# Mutating a nanobody against a type 1 fimbrial protein

The target is a type 1 fimbrial protein from Morganellaceae.

Target sequence: MKDFTIKLIDCPVDTTVAVRFGGTRDASDRDILAIDQVSGGATNVGIALFEKDAVSQIKLYDDSQDVQITGTEINLDYVARYKATDAATPGPANGSAVYSIQYK

Starting nanobody, numbered sequentially along the chain: QVQLQESGGGLVQAGGSLRLSCAASGTLDNIIEIGWYRQAPGKEREFVATINVGGRTTYADSVKGRFTISRDNAKNTVYLQMNSLKPEDTAVYYCAVLRLDDTDLEVGRYYWGQGTQVTVSS

Backbone model:
Amino acid sequence: MKDFTIKLIDCPVDTTVAVRFGGTRDASDRDILAIDQVSGGATNVGIALFEKDAVSQIKLYDDSQDVQITGTEINLDYVARYKATDAATPGPANGSAVYSIQYK
Amino acid sequence: QVQLQESGGGLVQAGGSLRLSCAASGTLDNIIEIGWYRQAPGKEREFVATINVGGRTTYADSVKGRFTISRDNAKNTVYLQMNSLKPEDTAVYYCAVLRLDDTDLEVGRYYWGQGTQVTVSS
Repeated sequence: MKDFTIKLIDCPVDTTVAVRFGGTRDASDRDILAIDQVSGGATNVGIALFEKDAVSQIKLYDDSQDVQITGTEINLDYVARYKATDAATPGPANGSAVYSIQYK
Repeated sequence: QVQLQESGGGLVQAGGSLRLSCAASGTLDNIIEIGWYRQAPGKEREFVATINVGGRTTYADSVKGRFTISRDNAKNTVYLQMNSLKPEDTAVYYCAVLRLDDTDLEVGRYYWGQGTQVTVSS
């Protein structure tokens, strides 16, 4: 489990936004990120994304919970967890995502 | 790092059309989205439309069906086609880019243009 924060600077104040995460989908669970396929890498594991509570999953290409931008800078807090999709094997388990802002 | 120049604003009769352009220059890698915002006198700036790096578009409810955002990647230019204009669309229109920081990809920064005036007369 790893906390991460997206910081936005010079924001449009009084705008309501949500975050949508995208990237390569795991072959077995299309709601989570695939890890990079490298020699010696972990198998049968992907990266699931969550709200700050670490319980409410944000599926790939779905919106996160809404956040109102109240200042010119804002922190958007999330959690990444590894998720086994079958009998997982150890090894490097890096992945990447892109995000986009959804305006309401 | 990113410079934005809007153009295409002006005075138009209600029911008319305008096409705004936003030419981007400078450091253009790591851009997540480009969008249009507007601010009418005495009101707060509001979202109008965005297009992300994958081509997905999003519109404010007040402009859906009338405005279309598009891009020309070869020219690093984003357009806003505004049809069926109403006096309520009168505002300064701003182009903005959300770009990831070169040294911390968890930081996004908005870069804003100077704005272009759109005036719709009845």

All structures and outcomes here come from computation, not from laboratory measurement.

## Candidate 1

Q: What does Gly108→Pro + Tyr110→Ser do in the binder's CDR3?

A: It is predicted to impair binding, so the starting design remains the parent, the best so far. Proline restricts the backbone and serine removes an aromatic ring, but neither design docks reliably enough for contacts to explain the result.

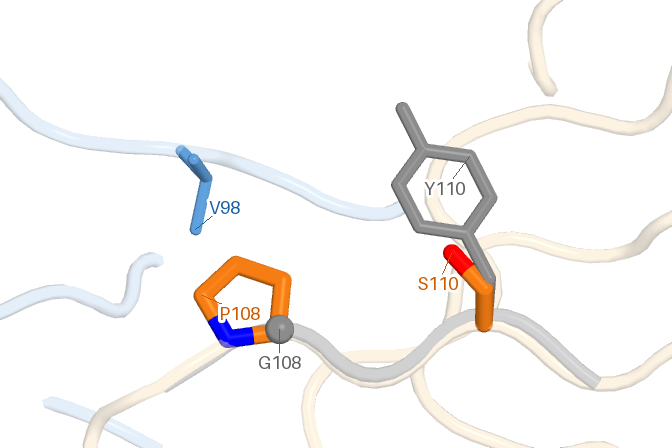
Gly108→Pro + Tyr110→Ser near target Val98, with the old binder laid onto the new pose, old side chains gray, new ones orange and the target blue. Here and below, any dashes link polar atoms that lie close in one sampled model; the description keeps to bonds found in a majority of the models.

## Candidate 2

Q: What if Glu33→Asn removes a negative charge from CDR1?

A: The predicted effect is negative, and the parent stays. With both placements uncertain, the cause is unclear.

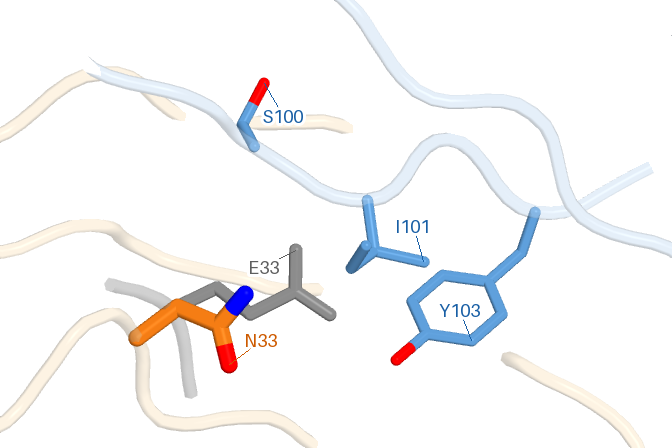
Glu33→Asn beside target Ser100, Ile101 and Tyr103.

## Candidate 3

Q: How does Glu33→Met + Arg56→Tyr + Arg109→Asn fare?

A: It is predicted to impair binding and is dropped. Each CDR loses a charged side chain, and there are still no dependable contacts to interpret.

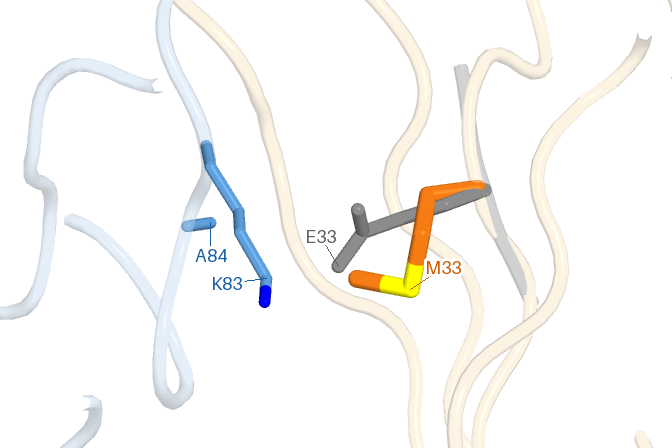
Glu33→Met near target Lys83 and Ala84, with the old binder overlaid on the new pose.

## Candidate 4

Q: What about Tyr110→Met alone?

A: The predicted effect is negative, so the binder keeps Tyr110. A flexible chain may be a poor substitute for the ring, though no reliable pose shows why.

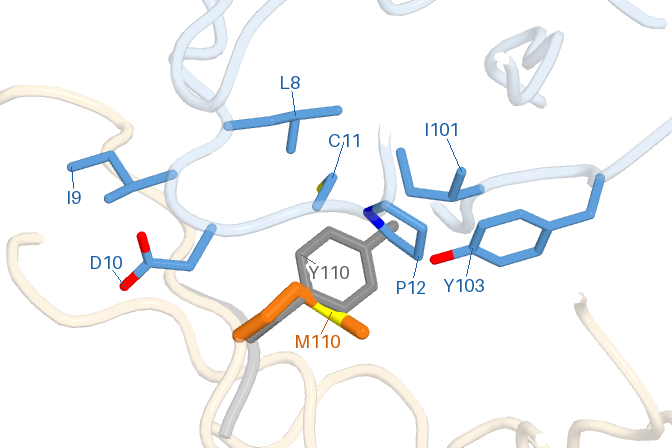
Tyr110→Met with target Leu8 to Pro12, Ile101 and Tyr103.

## Candidate 5

Q: What follows from Thr58→Asn + Gly108→Ala, in CDR2 and CDR3?

A: The pair is predicted to improve binding and becomes the parent. A credible pose now emerges: binder Asn58 hydrogen-bonds to the backbone of target Tyr103, while binder Ala108 pairs backbone to backbone with target Lys7 and Ile9. Alanine is less flexible than glycine and may steady this strand pairing, but neither mutation can be credited alone.

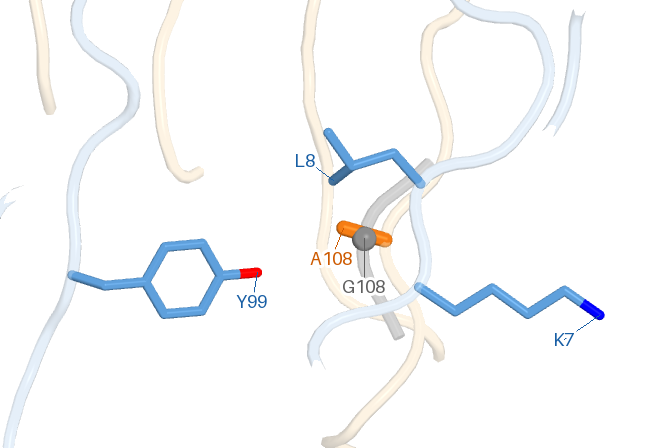
Gly108→Ala beside target Lys7, Leu8 and Tyr99.

## Candidate 6

Q: What happens with Asn58→Arg in CDR2?

A: It is predicted to impair binding, and Asn58 stays. The parent's hydrogen bond to the backbone of target Tyr103 gives way to an uncertain pose. Long, charged arginine probably fits less well than a short amide.

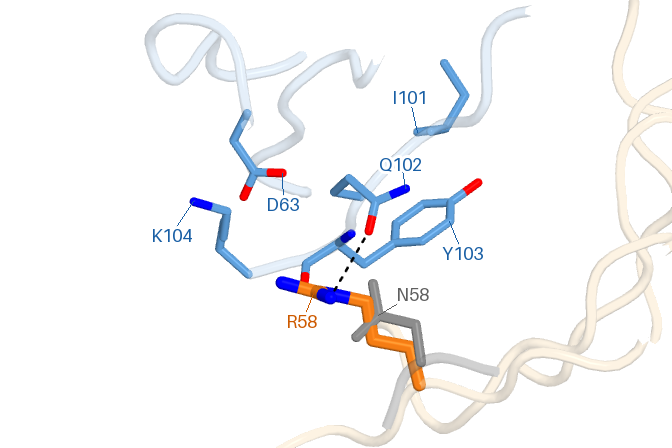
Asn58→Arg with target Asp63 and Ile101 to Lys104.

## Candidate 7

Q: How does Ile32→Leu + Glu106→Arg, in CDR1 and CDR3, compare?

A: Predicted binding is essentially unchanged, and the parent is kept. Either side chain at binder position 32 rests against target Tyr99. Arg106 loses glutamate's contact with target Thr5 but retains the backbone bond to Lys7, which may be why the charge reversal is tolerated. Elsewhere, binder Leu105 gains a backbone hydrogen bond to target Tyr99, and binder Leu98 leaves target Leu8.

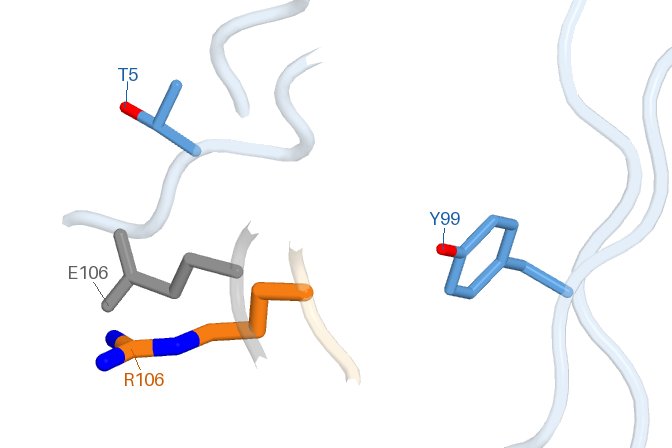
Glu106→Arg beside target Thr5 and Tyr99.

## Candidate 8

Q: What is the effect of Glu33→Gln + Glu106→Tyr + Tyr110→Val?

A: The predicted effect is strongly negative, and the candidate is discarded. In the parent, Glu33 hydrogen-bonds to target Tyr103 and Glu106 meets target Thr5 and Lys7. Binder Tyr110 lies against target Leu8, Asp10, Cys11 and Pro12, pairs with the Ile9 backbone and hydrogen-bonds to Tyr103. The candidate has no reliable pose. Valine lacks tyrosine's reach and hydroxyl, a plausible cause, though any of the mutations could contribute.

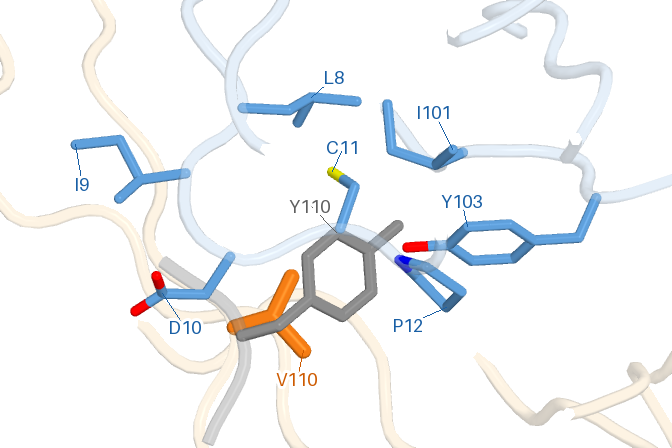
Tyr110→Val with target Leu8 to Pro12, Ile101 and Tyr103.

## Candidate 9

Q: What does Thr50→Ile + Tyr110→Leu do?

A: It is predicted to impair binding severely, so the parent stands. Binder Thr50, in CDR2, and Tyr110 both touch target Tyr103 in the parent, whereas the candidate cannot be placed with confidence. Leucine cannot supply tyrosine's side-chain hydrogen bond, and the bulkier isoleucine may crowd the target ring.

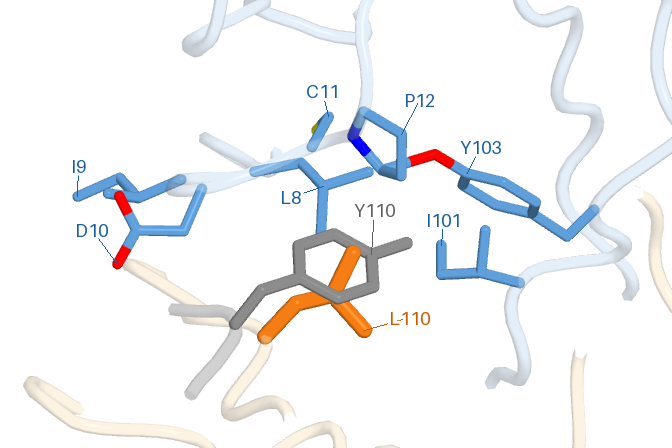
Tyr110→Leu with target Leu8 to Pro12, Ile101 and Tyr103.

## Candidate 10

Q: And Arg56→Val + Arg109→Ile + Tyr110→Thr?

A: The predicted effect is strongly negative, and none is kept. Removing binder Arg56 could ease repulsion from target Arg20. However, the binder also gives up its Tyr110 ring and Arg109, which lies on target Ile9 and forms a salt bridge with Asp10. Docking becomes uncertain, and these losses cannot be weighed separately.

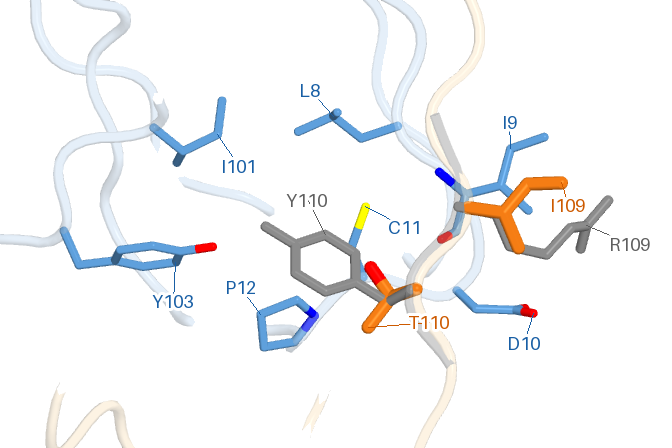
Arg109→Ile + Tyr110→Thr, laid onto the parent's pose, with target Leu8 to Pro12, Ile101 and Tyr103.

## Candidate 11

Q: What comes of Leu105→Pro + Glu106→Leu in CDR3?

A: The pair is predicted to improve binding greatly and is carried forward. Binder Leu105 has no lasting contact in the parent, whereas the Pro105 backbone hydrogen-bonds to target Tyr99. Leu106 keeps the backbone bond to target Lys7 and trades contact with Thr5 for the hydrophobic Phe4 and Ile6. A stiffer loop and better nonpolar burial may both help. Binder Arg56 also gains a hydrogen bond to target Gln102, while binder Leu98 and Val107 lose packing along target Lys7 to Ile9.

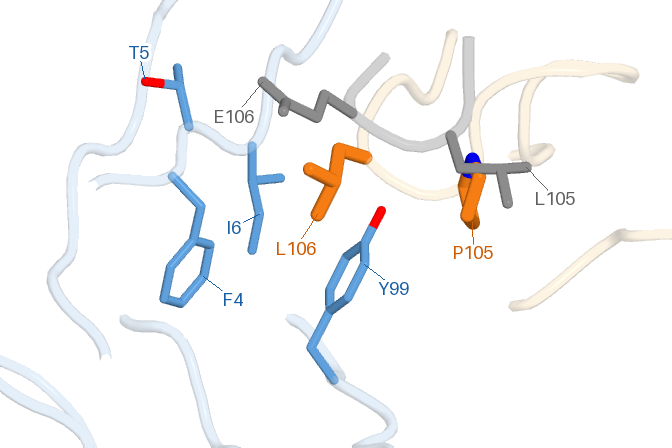
Leu105→Pro + Glu106→Leu with target Phe4, Thr5, Ile6 and Tyr99.

## Candidate 12

Q: How does Asn52→Lys in CDR2 fare?

A: The predicted effect is positive, making this the new parent. Asparagine has no consistent partner, while lysine lies against target Ser100 and hydrogen-bonds to the Ile101 backbone. Its longer reach probably explains the gain, which comes despite binder Arg56 losing its bond to target Gln102.

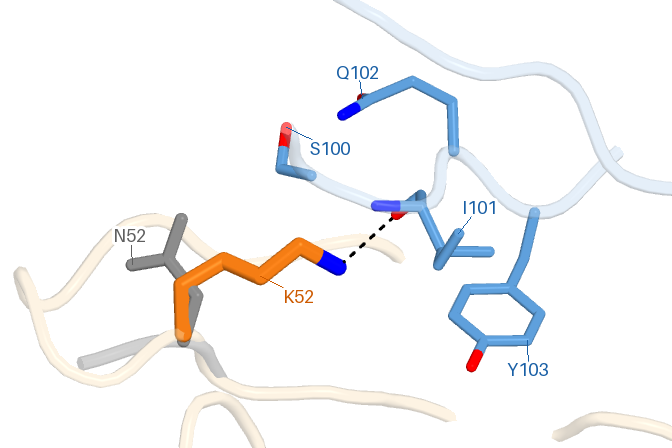
Asn52→Lys beside target Ser100 to Tyr103.

## Candidate 13

Q: What about Ile32→Leu + Leu106→His?

A: It is predicted to impair binding and is set aside. Binder His106 keeps the backbone bond to target Lys7 but loses Phe4, and binder Pro105 loses its bond to target Tyr99. Closer packing of binder Leu32 on target Tyr99 and binder Val107 on target Ile9 does not compensate. The more polar histidine is the likelier cause, since Leu32 also appears in the neutral candidate 7.

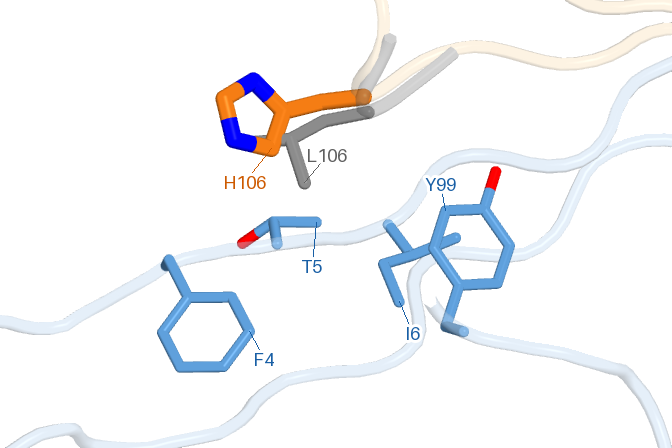
Leu106→His with target Phe4, Thr5, Ile6 and Tyr99.

## Candidate 14

Q: What changes with Val107→Leu + Arg109→Lys in CDR3?

A: The predicted effect is neutral, so the parent stays. Leucine settles against target Lys7 and Ile9, which valine only grazes, with no evident net benefit. Lysine preserves arginine's contact with target Ile9 and salt bridge to Asp10, suggesting that either positive side chain serves.

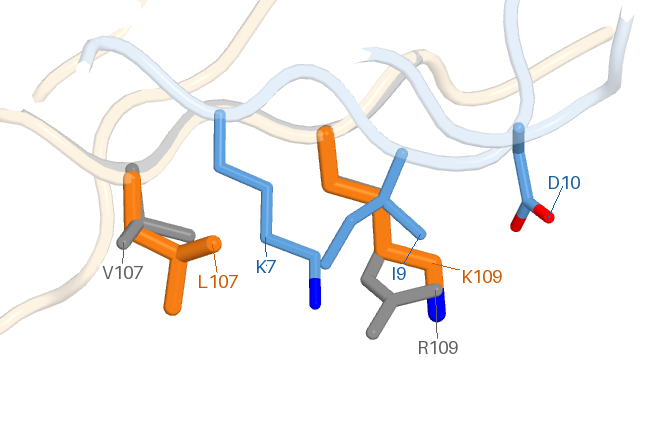
Val107→Leu + Arg109→Lys beside target Lys7, Ile9 and Asp10.

## Candidate 15

Q: What does Arg56→Ser + Pro105→Leu do?

A: It is predicted to impair binding and is not adopted. Serine loses arginine's faint contacts with target Ser100 and Gln102, and leucine merely brushes target Tyr99, without proline's backbone bond. Binder Tyr37 also loses a hydrogen bond to target Tyr103, although binder Val107 gains packing against target Ile9. A looser CDR3 may be responsible, but neither mutation is tested alone.

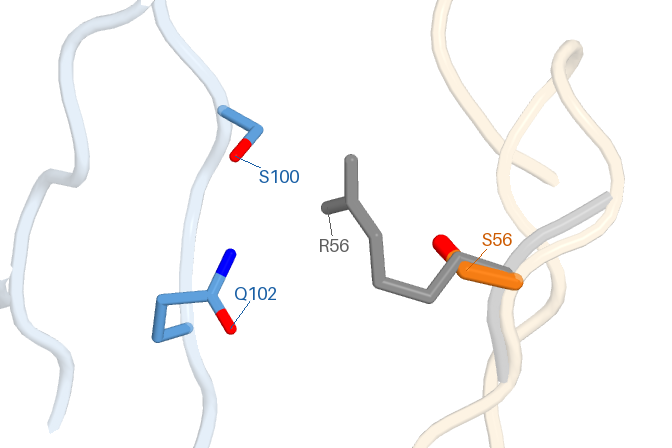
Arg56→Ser beside target Ser100 and Gln102.

## Candidate 16

Q: What happens when Leu98→Gly removes a CDR3 side chain?

A: The predicted effect is strongly negative, so Leu98 is retained. Leucine only skims target Ile101 and Tyr103, and glycine makes no stable contact. Yet binder Glu33 and Tyr37 both lose hydrogen bonds to target Tyr103, while binder Val107 gains contact with target Ile9. Leucine may therefore support its neighbours and the loop's shape, a role its light direct contact would understate.

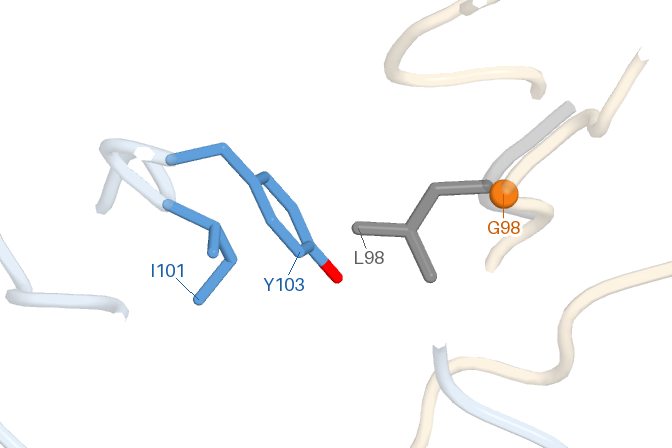
Leu98→Gly beside target Ile101 and Tyr103.

## Candidate 17

Q: How does Ile32→Leu + Glu33→Asp + Gly54→Asp, in CDR1 and CDR2, compare?

A: It is predicted to improve binding, and all three mutations are kept. Binder Leu32 sits more firmly against target Tyr99, Asp33 preserves the packing and hydrogen bond with target Tyr103, and position 54 still has no steady partner. Binder Phe47 and Leu98 gain packing with target Lys104 and Ile101 respectively, while binder Tyr37 loses its bond to target Tyr103. The shorter Asp33 may allow a closer fit, but the gain belongs to the combination.

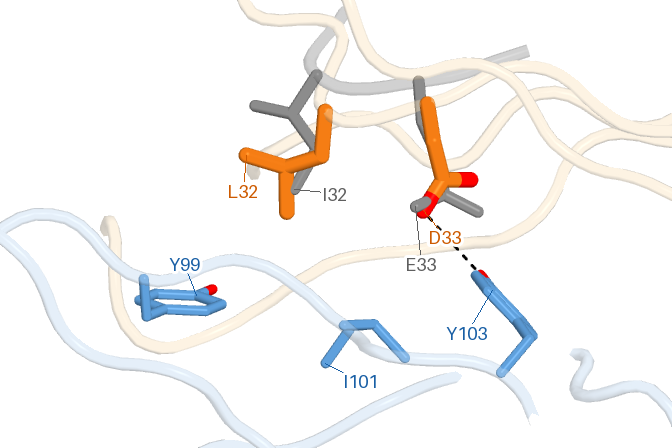
Ile32→Leu + Glu33→Asp with target Tyr99, Ile101 and Tyr103.

## What this target wants

Candidate 17 is the best overall, with predicted binding far better than the starting design's and a confidently modelled interface.

Final sequence: QVQLQESGGGLVQAGGSLRLSCAASGTLDNILDIGWYRQAPGKEREFVATIKVDGRTNYADSVKGRFTISRDNAKNTVYLQMNSLKPEDTAVYYCAVLRLDDTDPLVARYYWGQGTQVTVSS

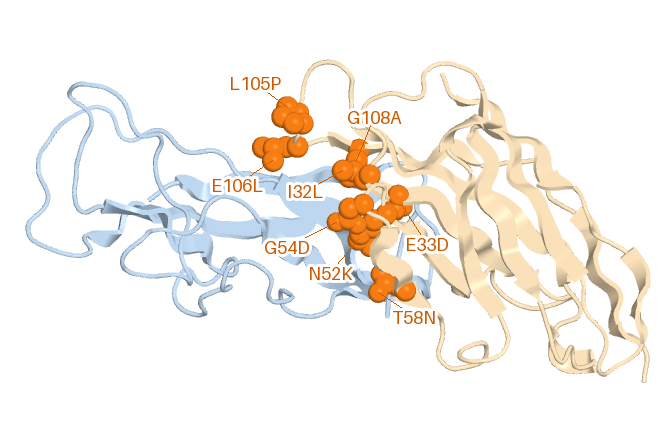
The whole final complex, with the target pale blue, the binder pale orange and side chains that differ from the start as orange spheres.

The predictions favor a CDR3 whose backbone pairs with target Lys7 and Ile9. In the binder, that stretch does best with rigid Pro105, nonpolar Leu106 against target Phe4, small Ala108, a positive residue at 109 facing target Asp10, and Tyr110 spanning target Leu8 to Pro12 and Tyr103.

They also favor close contact along target Tyr99 to Lys104. Binder Leu32 and Leu100 cover target Tyr99, and the binder's long Lys52 and short Asn58 bond to the target backbone. An acidic residue at binder position 33 joins Phe47 and Thr50 around target Tyr103, with binder Leu98 probably providing support.

The modelled results argue against glycine at binder position 98, arginine at 58 and, less certainly, histidine at 106 or giving up Pro105. Every candidate that replaces binder Tyr110 is predicted to bind worse than its parent.